# A nanobody against a bacterial carrier domain

The target is a bacterial carrier domain-containing protein, of which the sequence below may cover a single domain. The site is a mostly helical surface that combines hydrophobic side chains with acidic ones.

Target sequence: MTLHERLQEVLRTFFNDDELVVTAETVPADVPGWDSLAQVNVVFALEEAFGIELGDEALSRFASIGELERQITARLKAQGGQRDIAN

Starting nanobody (VHH, 122 residues): QVQLVESGGGSVQPGGSLRLSCVVSGYISPKYLMGWFRQVPGKGLEWVSGISESRGRKYYADSVKGRFTISQDNAKNTVYLQMNSLKPEDTAMYYCAAIDPGDFSPGGYDYWGKGTQVTVSS

In silico complex, binder last:
Amino acid sequence: MTLHERLQEVLRTFFNDDELVVTAETVPADVPGWDSLAQVNVVFALEEAFGIELGDEALSRFASIGELERQITARLKAQGGQRDIAN
Amino acid sequence: QVQLVESGGGSVQPGGSLRLSCVVSGYISPKYLMGWFRQVPGKGLEWVSGISESRGRKYYADSVKGRFTISQDNAKNTVYLQMNSLKPEDTAMYYCAAIDPGDFSPGGYDYWGKGTQVTVSS
Repeated sequence: MTLHERLQEVLRTFFNDDELVVTAETVPADVPGWDSLAQVNVVFALEEAFGIELGDEALSRFASIGELERQITARLKAQGGQRDIAN
Repeated sequence: QVQLVESGGGSVQPGGSLRLSCVVSGYISPKYLMGWFRQVPGKGLEWVSGISESRGRKYYADSVKGRFTISQDNAKNTVYLQMNSLKPEDTAMYYCAAIDPGDFSPGGYDYWGKGTQVTVSS
């Protein structure tokens, strides 16, 4: 499953919309119900799904899905040499 | 039944300070994000600050960083927002919220207060 596909799955679950489609150019304003409360919840949902921390800025806003995916990728790469040792 | 009751709003001159309180009645799990949102009439809701006991972290929107401090007193079941160096742009209705970030269900288990007005003007 690609990062994009997993991110879309989290959003579909959060917004309860199995038909939701997002692209790299999608912004929160394009998604019905993506208000400030949804932003906070989405950020925490993504942190849990990817095992990362996105920081305070993400709780307030991000420009597009593509930018969010770049941030997630950067955070995953930062921990790429540190695998989950619980397994 | 969980209820959140805000207090501490009011009118103040620019540069002034206010402390908002949010008293929680009922039980809220430590997994919840406790926080503050604000709304100017005719504009959308804006996230301000949050505190997560389970994560051991405090969070601030960029617009309030360095001026606002969130804290929690579990003995009093109260979340505080200390607001210093207030600006006219901080004028809004401030809402306390308890948000369950692990629950994605529509109509989920988020709780909201009724709000307290903060007005910053000359």

All structures and binding effects described here are computed, not measured. Numbering is sequential along each chain and follows no antibody scheme. Each step edits the parent, meaning the best nanobody so far.

At the start, the binder's CDRs surround target Phe44, while framework residues Phe37, Trp47 and Trp112 cover the target's Ser36, Leu37, Val40 and Leu59.

## Step 1. L33F and R57K

With L33F in CDR1 and R57K in CDR2, predicted affinity increases. Leu33 packs against target Phe44, and the larger phenylalanine also reaches Val40. Lys57 keeps the arginine's salt bridge to target Glu53 but gives up its packing there, and binder Phe104 leaves target Phe14. Broader hydrophobic coverage is a plausible cause, though the edits are not separated. Both enter the parent.

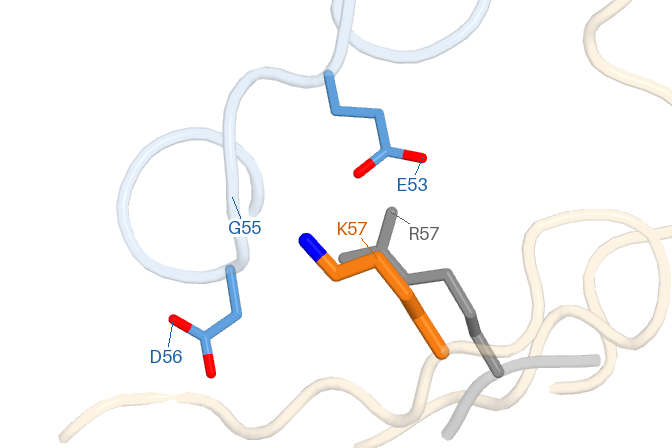
R57K beside target Glu53, Gly55 and Asp56, with the old side chain gray, the new one orange and target residues blue. Only one of the repeated predictions is pictured each time, with dashes for its possible hydrogen bonds; the text counts only contacts that most of the models share.

## Step 2. R55I

The CDR2 edit R55I decreases predicted affinity sharply. Arg55 both lies against target Phe44 and forms a salt bridge with Glu47. Isoleucine offers a hydrophobic surface but neither the reach nor the charge, which may explain why no reliable complex emerges. The parent stands.

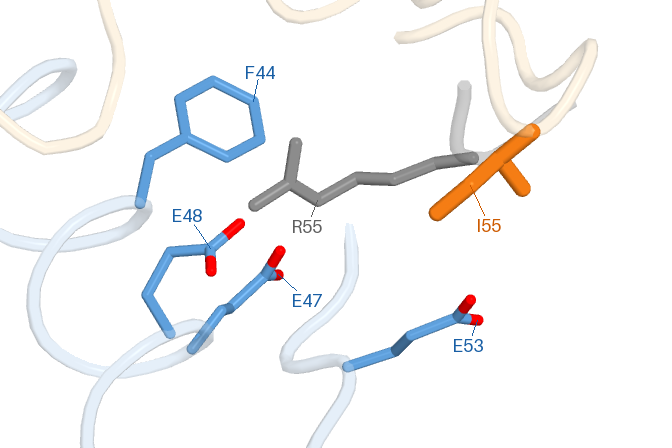
R55I laid onto the parent's pose, with target Phe44, Glu47, Glu48 and Glu53.

## Step 3. Y59H and P101Y

Pairing Y59H in CDR2 with P101Y in CDR3 brings a large decrease in predicted affinity. In the parent, Tyr59 spans target Phe44, Asp56 and Leu59, and Pro101 also meets Phe44. The variant has no dependable binding mode. A smaller, more polar ring at 59 or crowding at 101 could be responsible, and neither edit is kept.

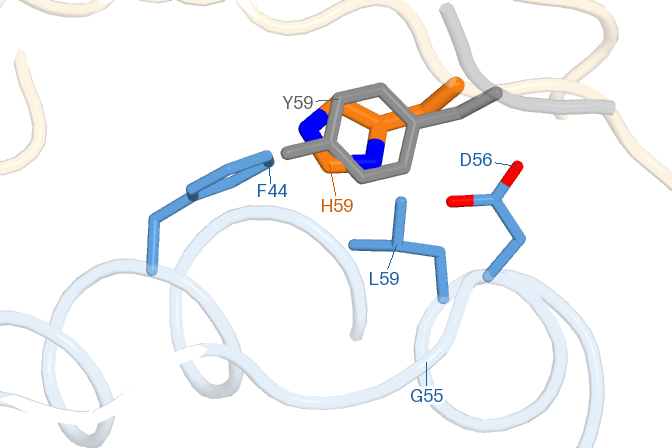
Y59H with target Phe44, Gly55, Asp56 and Leu59.

## Step 4. I99V and D110E

Predicted affinity decreases with the CDR3 edits I99V and D110E. Ile99 rests on target Leu37, whereas the shorter valine meets polar Asn41. Glu110 loses the aspartate's faint contact with Asn41.

Binder Phe104 regains target Phe14, but the framework loses Phe37's packing on target Val40 and Tyr60's backbone hydrogen bond to target Asp56. This suggests a poorer overall seating that cannot be assigned to either edit alone. Both are dropped.

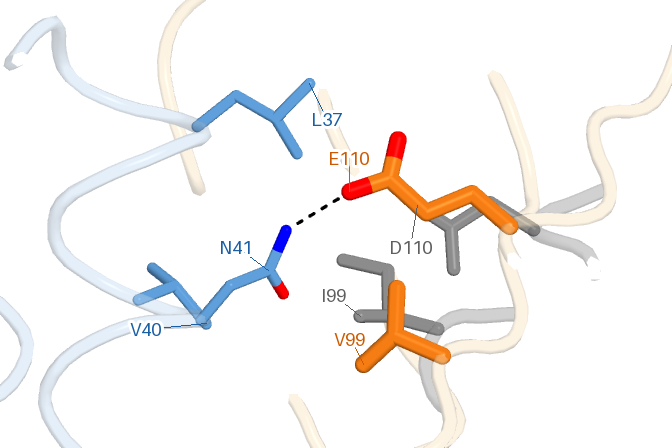
I99V and D110E near target Leu37, Val40 and Asn41.

## Step 5. P101I

On its own, P101I in CDR3 increases predicted affinity. Proline and isoleucine both pack against target Phe44, and the only other change is that binder Phe104 leaves target Thr13. The branched side chain may fit the aromatic ring better, or removing proline may relax the loop. Ile101 is carried forward.

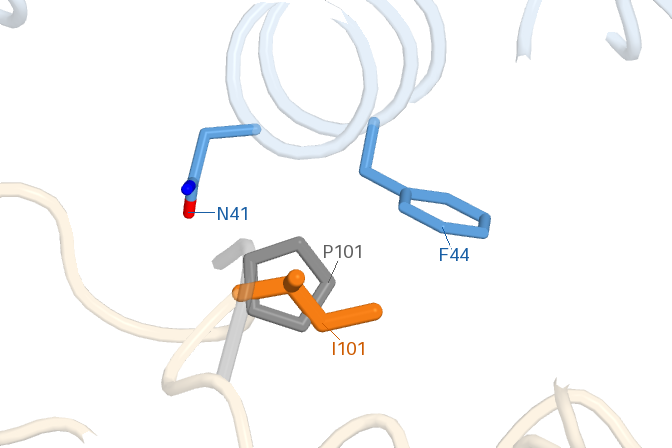
P101I beside target Asn41 and Phe44.

## Step 6. F33Y

F33Y adds a hydroxyl in CDR1, and predicted affinity decreases. Both rings contact target Val40 and Phe44, so the partners alone do not explain the loss. One possibility is the cost of burying a polar group against a nonpolar surface. Phe33 stays.

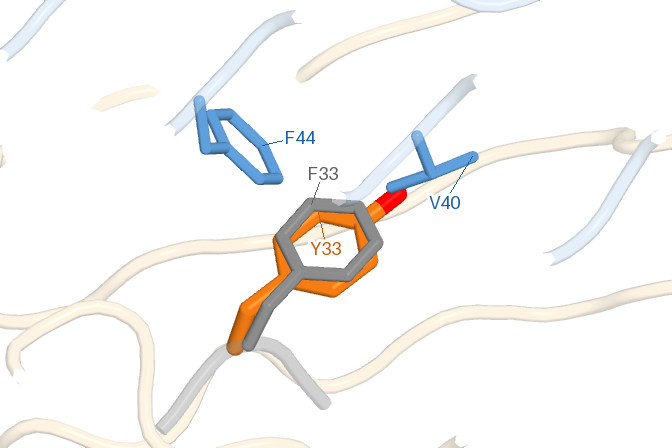
F33Y with target Val40 and Phe44.

## Step 7. F104K

The CDR3 edit F104K leaves predicted affinity essentially unchanged. Phe104 now sits against target Phe44 and Ala45, while lysine finds no lasting partner. The ring has already shifted between partners, and its packing seems to contribute little. The parent keeps phenylalanine.

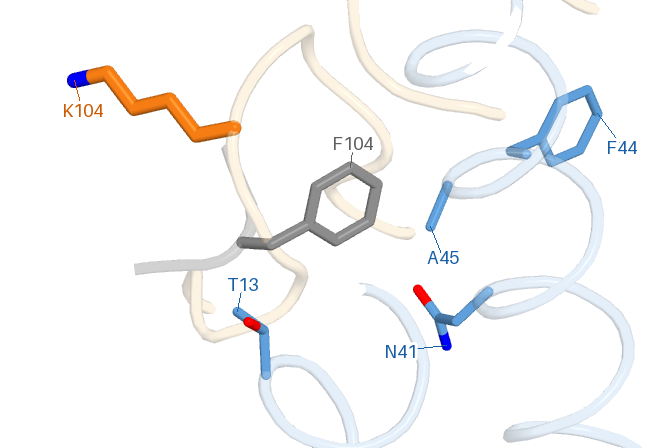
F104K with target Thr13, Asn41, Phe44 and Ala45.

## Step 8. F33I and R55N

When F33I in CDR1 accompanies R55N in CDR2, predicted affinity decreases steeply. Isoleucine removes the ring covering target Val40 and Phe44, and short, neutral asparagine cannot reproduce the salt bridge to target Glu47. The model finds no convincing pose. Given step 2, losing arginine could suffice, so the effect of Ile33 is unknown. The pair is discarded.

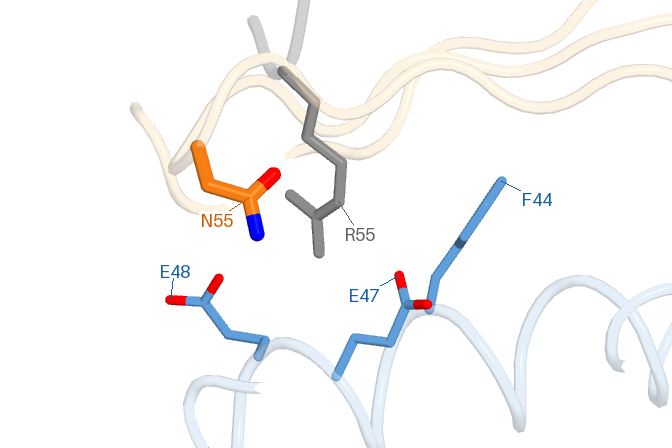
R55N with target Phe44, Glu47 and Glu48.

## Step 9. R55Y

A large decrease in predicted affinity follows R55Y in CDR2. Tyrosine could in principle stack on target Phe44, but it has no positive charge for Glu47, and the complex is no longer placed reliably. Aromatic bulk appears to be no substitute for Arg55, which remains.

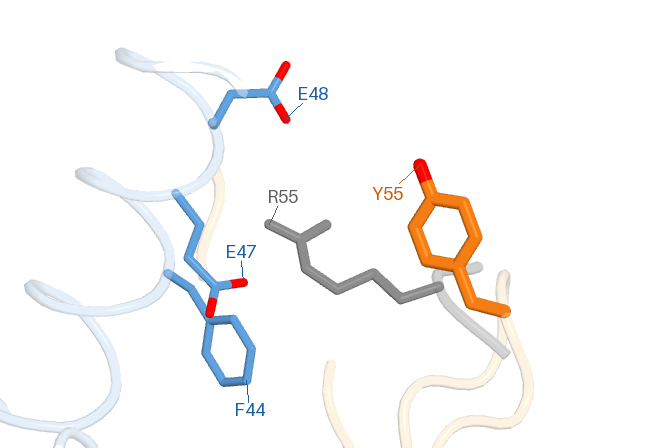
R55Y laid onto the parent's pose, with target Phe44, Glu47 and Glu48.

## Step 10. R55T and Y59G

Together, the CDR2 edits R55T and Y59G greatly decrease predicted affinity. Threonine gives up the charge that pairs with target Glu47, and glycine removes the ring lying across target Phe44 and Leu59. No trustworthy pose remains, and the two losses cannot be weighed separately. The parent is unchanged.

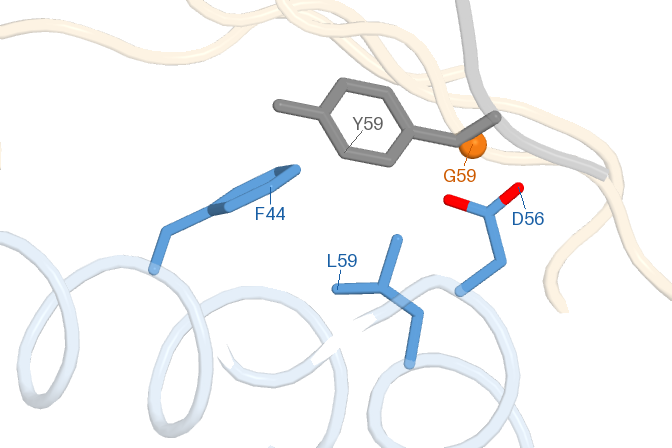
Y59G with target Phe44, Asp56 and Leu59.

## Step 11. I101G and F104K

Predicted affinity decreases when CDR3 takes I101G and F104K. Where Ile101 packs on target Phe44, glycine only grazes Asn41 and Phe44. Lys104 again loses the contacts with target Phe44 and Ala45. Because F104K alone is neutral in this same parent, glycine is the likely cause, through lost packing or a looser loop. Neither edit is retained.

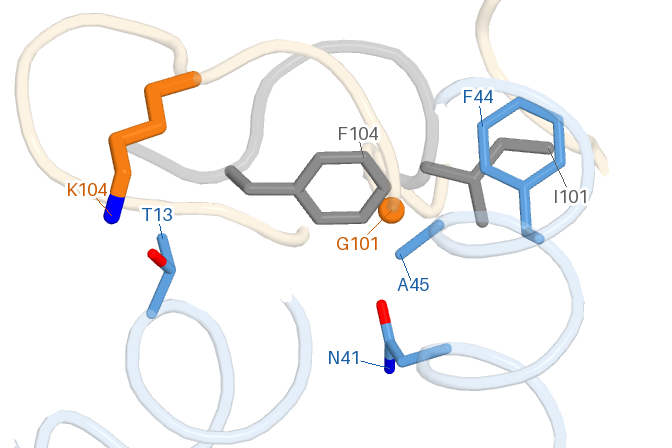
I101G and F104K with target Thr13, Asn41, Phe44 and Ala45.

## Step 12. K58T and D110N

K58T in CDR2 and D110N in CDR3 together increase predicted affinity. Lys58 has no steady partner, and threonine just brushes target Asp56. Asn110, like the aspartate, lightly touches target Leu37 and Asn41. Such small contact changes do not explain the gain, although a neutral amide may cost less than a carboxylate to bring near the interface. The pair joins the parent.

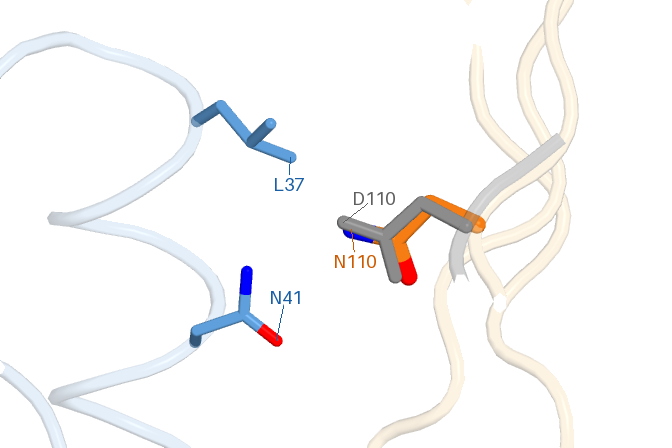
D110N beside target Leu37 and Asn41.

## Step 13. R55E and Y59R

With R55E and Y59R in CDR2, predicted affinity decreases markedly. Arg55 in this parent pairs with target Glu47 and Glu48, so glutamate would face like charges. Arg59 replaces the ring on target Phe44, Asp56 and Leu59. The variant has no credible pose, suggesting that a positive charge at 59 does not compensate. Both edits are set aside.

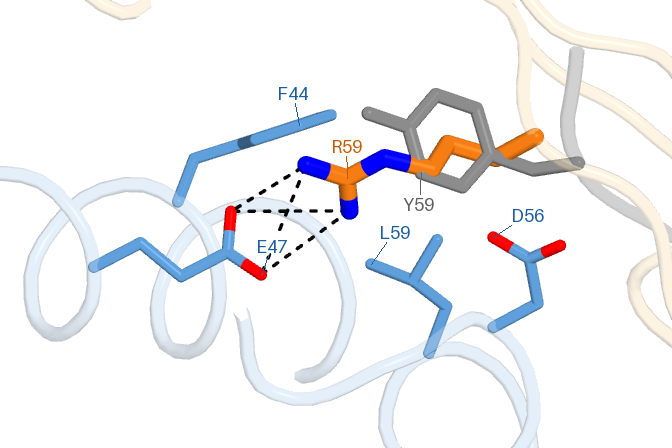
Y59R with target Phe44, Glu47, Asp56 and Leu59.

## Step 14. K57T and F104R

Combining K57T in CDR2 with F104R in CDR3 decreases predicted affinity heavily. Threonine cannot keep the salt bridge to target Glu53, arginine replaces the ring on target Ala45, and the binding mode becomes uncertain. The earlier tolerance of lysine at 104 points toward the lost bridge, but arginine is not tested alone. The parent holds.

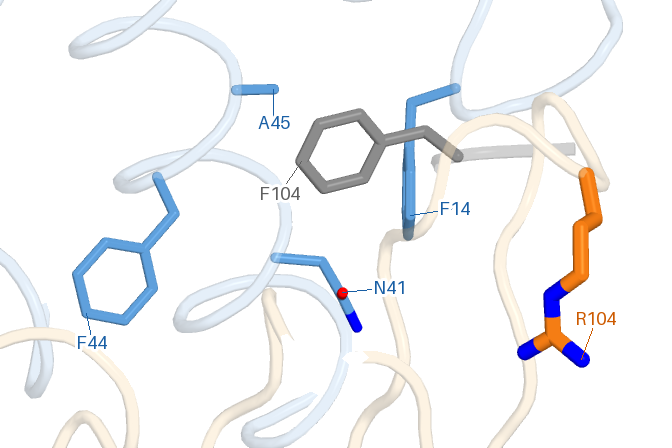
F104R laid onto the parent's pose, with target Phe14, Asn41, Phe44 and Ala45.

## Step 15. T58V and F104Y

Predicted affinity stays about level with T58V in CDR2 and F104Y in CDR3. Valine skims target Asp56 as threonine does. The ring at 104 moves from target Ala45 to Val10 and Ala49, while binder Asp103 approaches the like charge of target Glu48. These changes may offset each other or simply matter little. Neither edit is adopted.

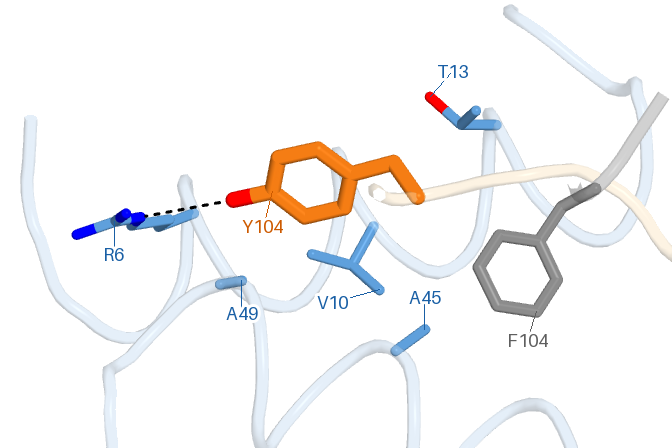
F104Y, with the parent laid onto the new pose, near target Arg6, Val10, Thr13, Ala45 and Ala49.

## Step 16. F33I and I101H

F33I in CDR1 with I101H in CDR3 produces a steep decrease in predicted affinity. Both parent residues pack on target Phe44, and Phe33 also covers Val40. No reliable pose survives, even with binder Arg55 intact. The hydrophobic enclosure of Phe44 probably matters in its own right, though either edit could be the one that disrupts it. Both are rejected.

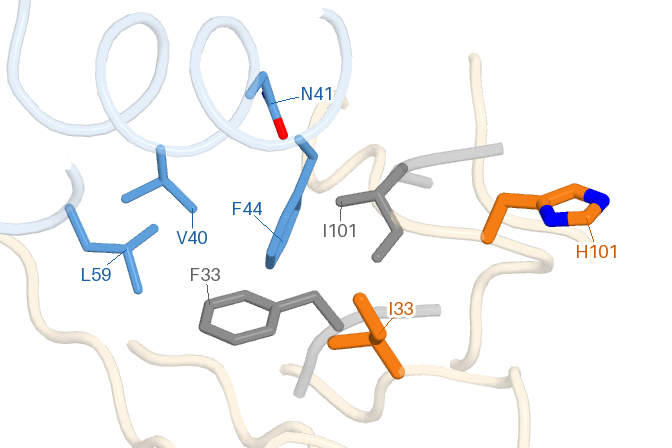
F33I and I101H with target Val40, Asn41, Phe44 and Leu59.

## Step 17. S52L and S105P

For S52L in CDR2 and S105P in CDR3, predicted affinity increases. Neither serine has a stable target contact. Leu52 joins the side chains packed around target Phe44, while Pro105 lightly touches target Thr13 and may stiffen the loop. The new leucine contact is the more visible explanation, but the gain belongs to the pair, and both pass into the parent.

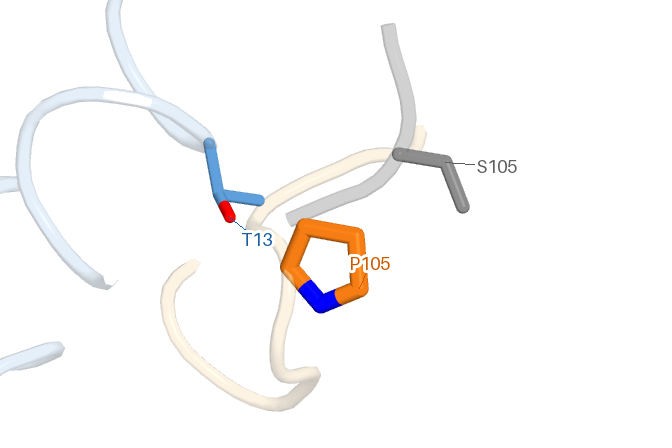
S105P beside target Thr13, with the previous parent laid onto the new pose.

## Step 18. R55L and Y59K

The CDR2 edits R55L and Y59K decrease predicted affinity by a wide margin. Leucine cannot form the salt bridge to target Glu47, and lysine lacks the flat ring that covers target Phe44, Asp56 and Leu59. Even with binder Leu52 present, no dependable complex is modelled. The parent keeps Arg55 and Tyr59.

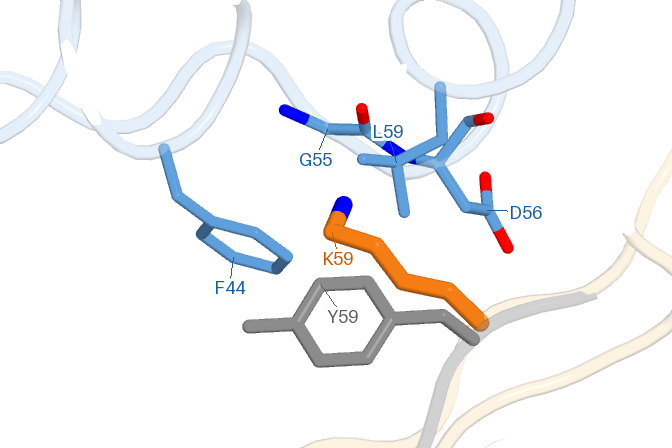
Y59K laid onto the parent's pose, with target Phe44, Gly55, Asp56 and Leu59.

## Step 19. P106I

P106I in CDR3 makes no appreciable difference to predicted affinity. Proline packs against target Phe14, whereas isoleucine makes only glancing contact, which suggests that this packing is of minor importance. Pro106 is retained.

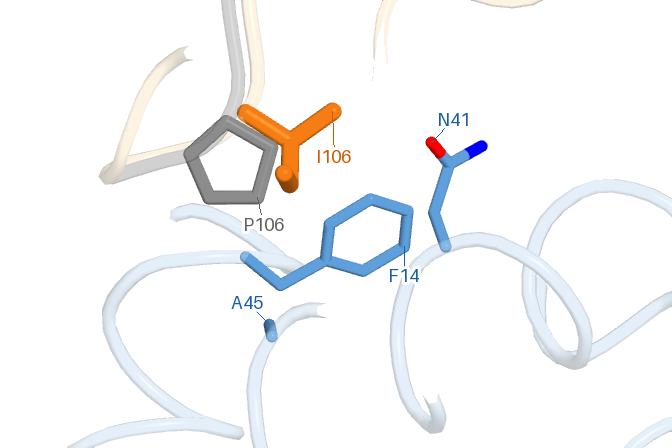
P106I with target Phe14, Asn41 and Ala45.

## The resulting design

The best design comes from step 17 and carries L33F, S52L, R57K, K58T, P101I, S105P and D110N. Its interface is modelled with confidence, and its predicted affinity is far above that of the start.

Final sequence: QVQLVESGGGSVQPGGSLRLSCVVSGYISPKYFMGWFRQVPGKGLEWVSGILESRGKTYYADSVKGRFTISQDNAKNTVYLQMNSLKPEDTAMYYCAAIDIGDFPPGGYNYWGKGTQVTVSS

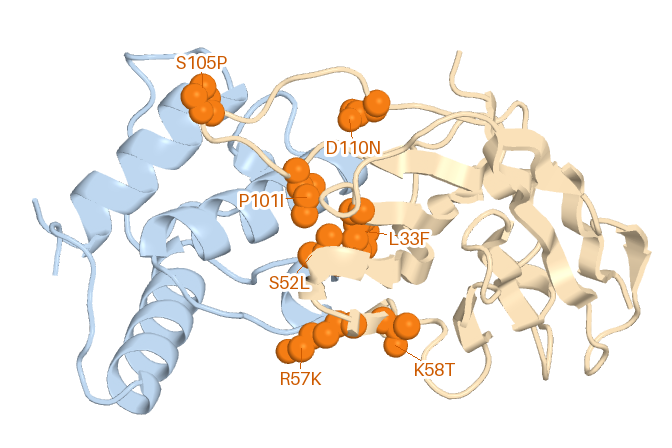
The whole final complex, with the target pale blue, the binder pale orange and the side chains that differ from the start as orange spheres.

## What the target wants from a binder

The predictions favor a hydrophobic enclosure around target Phe44, built from binder Phe33, Leu52, Tyr59 and Ile101. They prefer phenylalanine to tyrosine at 33, and isoleucine to proline or glycine at 101. Tyr59 looks worth keeping, although it is never changed alone. Beside this cluster, binder Ile99 and framework Phe37, Trp47 and Trp112 cover target Leu37, Val40 and Leu59, while the binder's Trp47 and Tyr60 make backbone hydrogen bonds to target Ser36 and Asp56.

Along the acidic edge, the predictions favor long, positive side chains. Binder Arg55, paired with target Glu47, has the strongest support, since every variant lacking it loses a reliable pose. Binder Lys57 pairs with target Glu53, and framework Lys65 with target Asp56.

Binder positions 104 and 106 appear more permissive. The changes to avoid are those that remove Arg55, thin the packing around target Phe44 or bring polar groups into that hydrophobic core.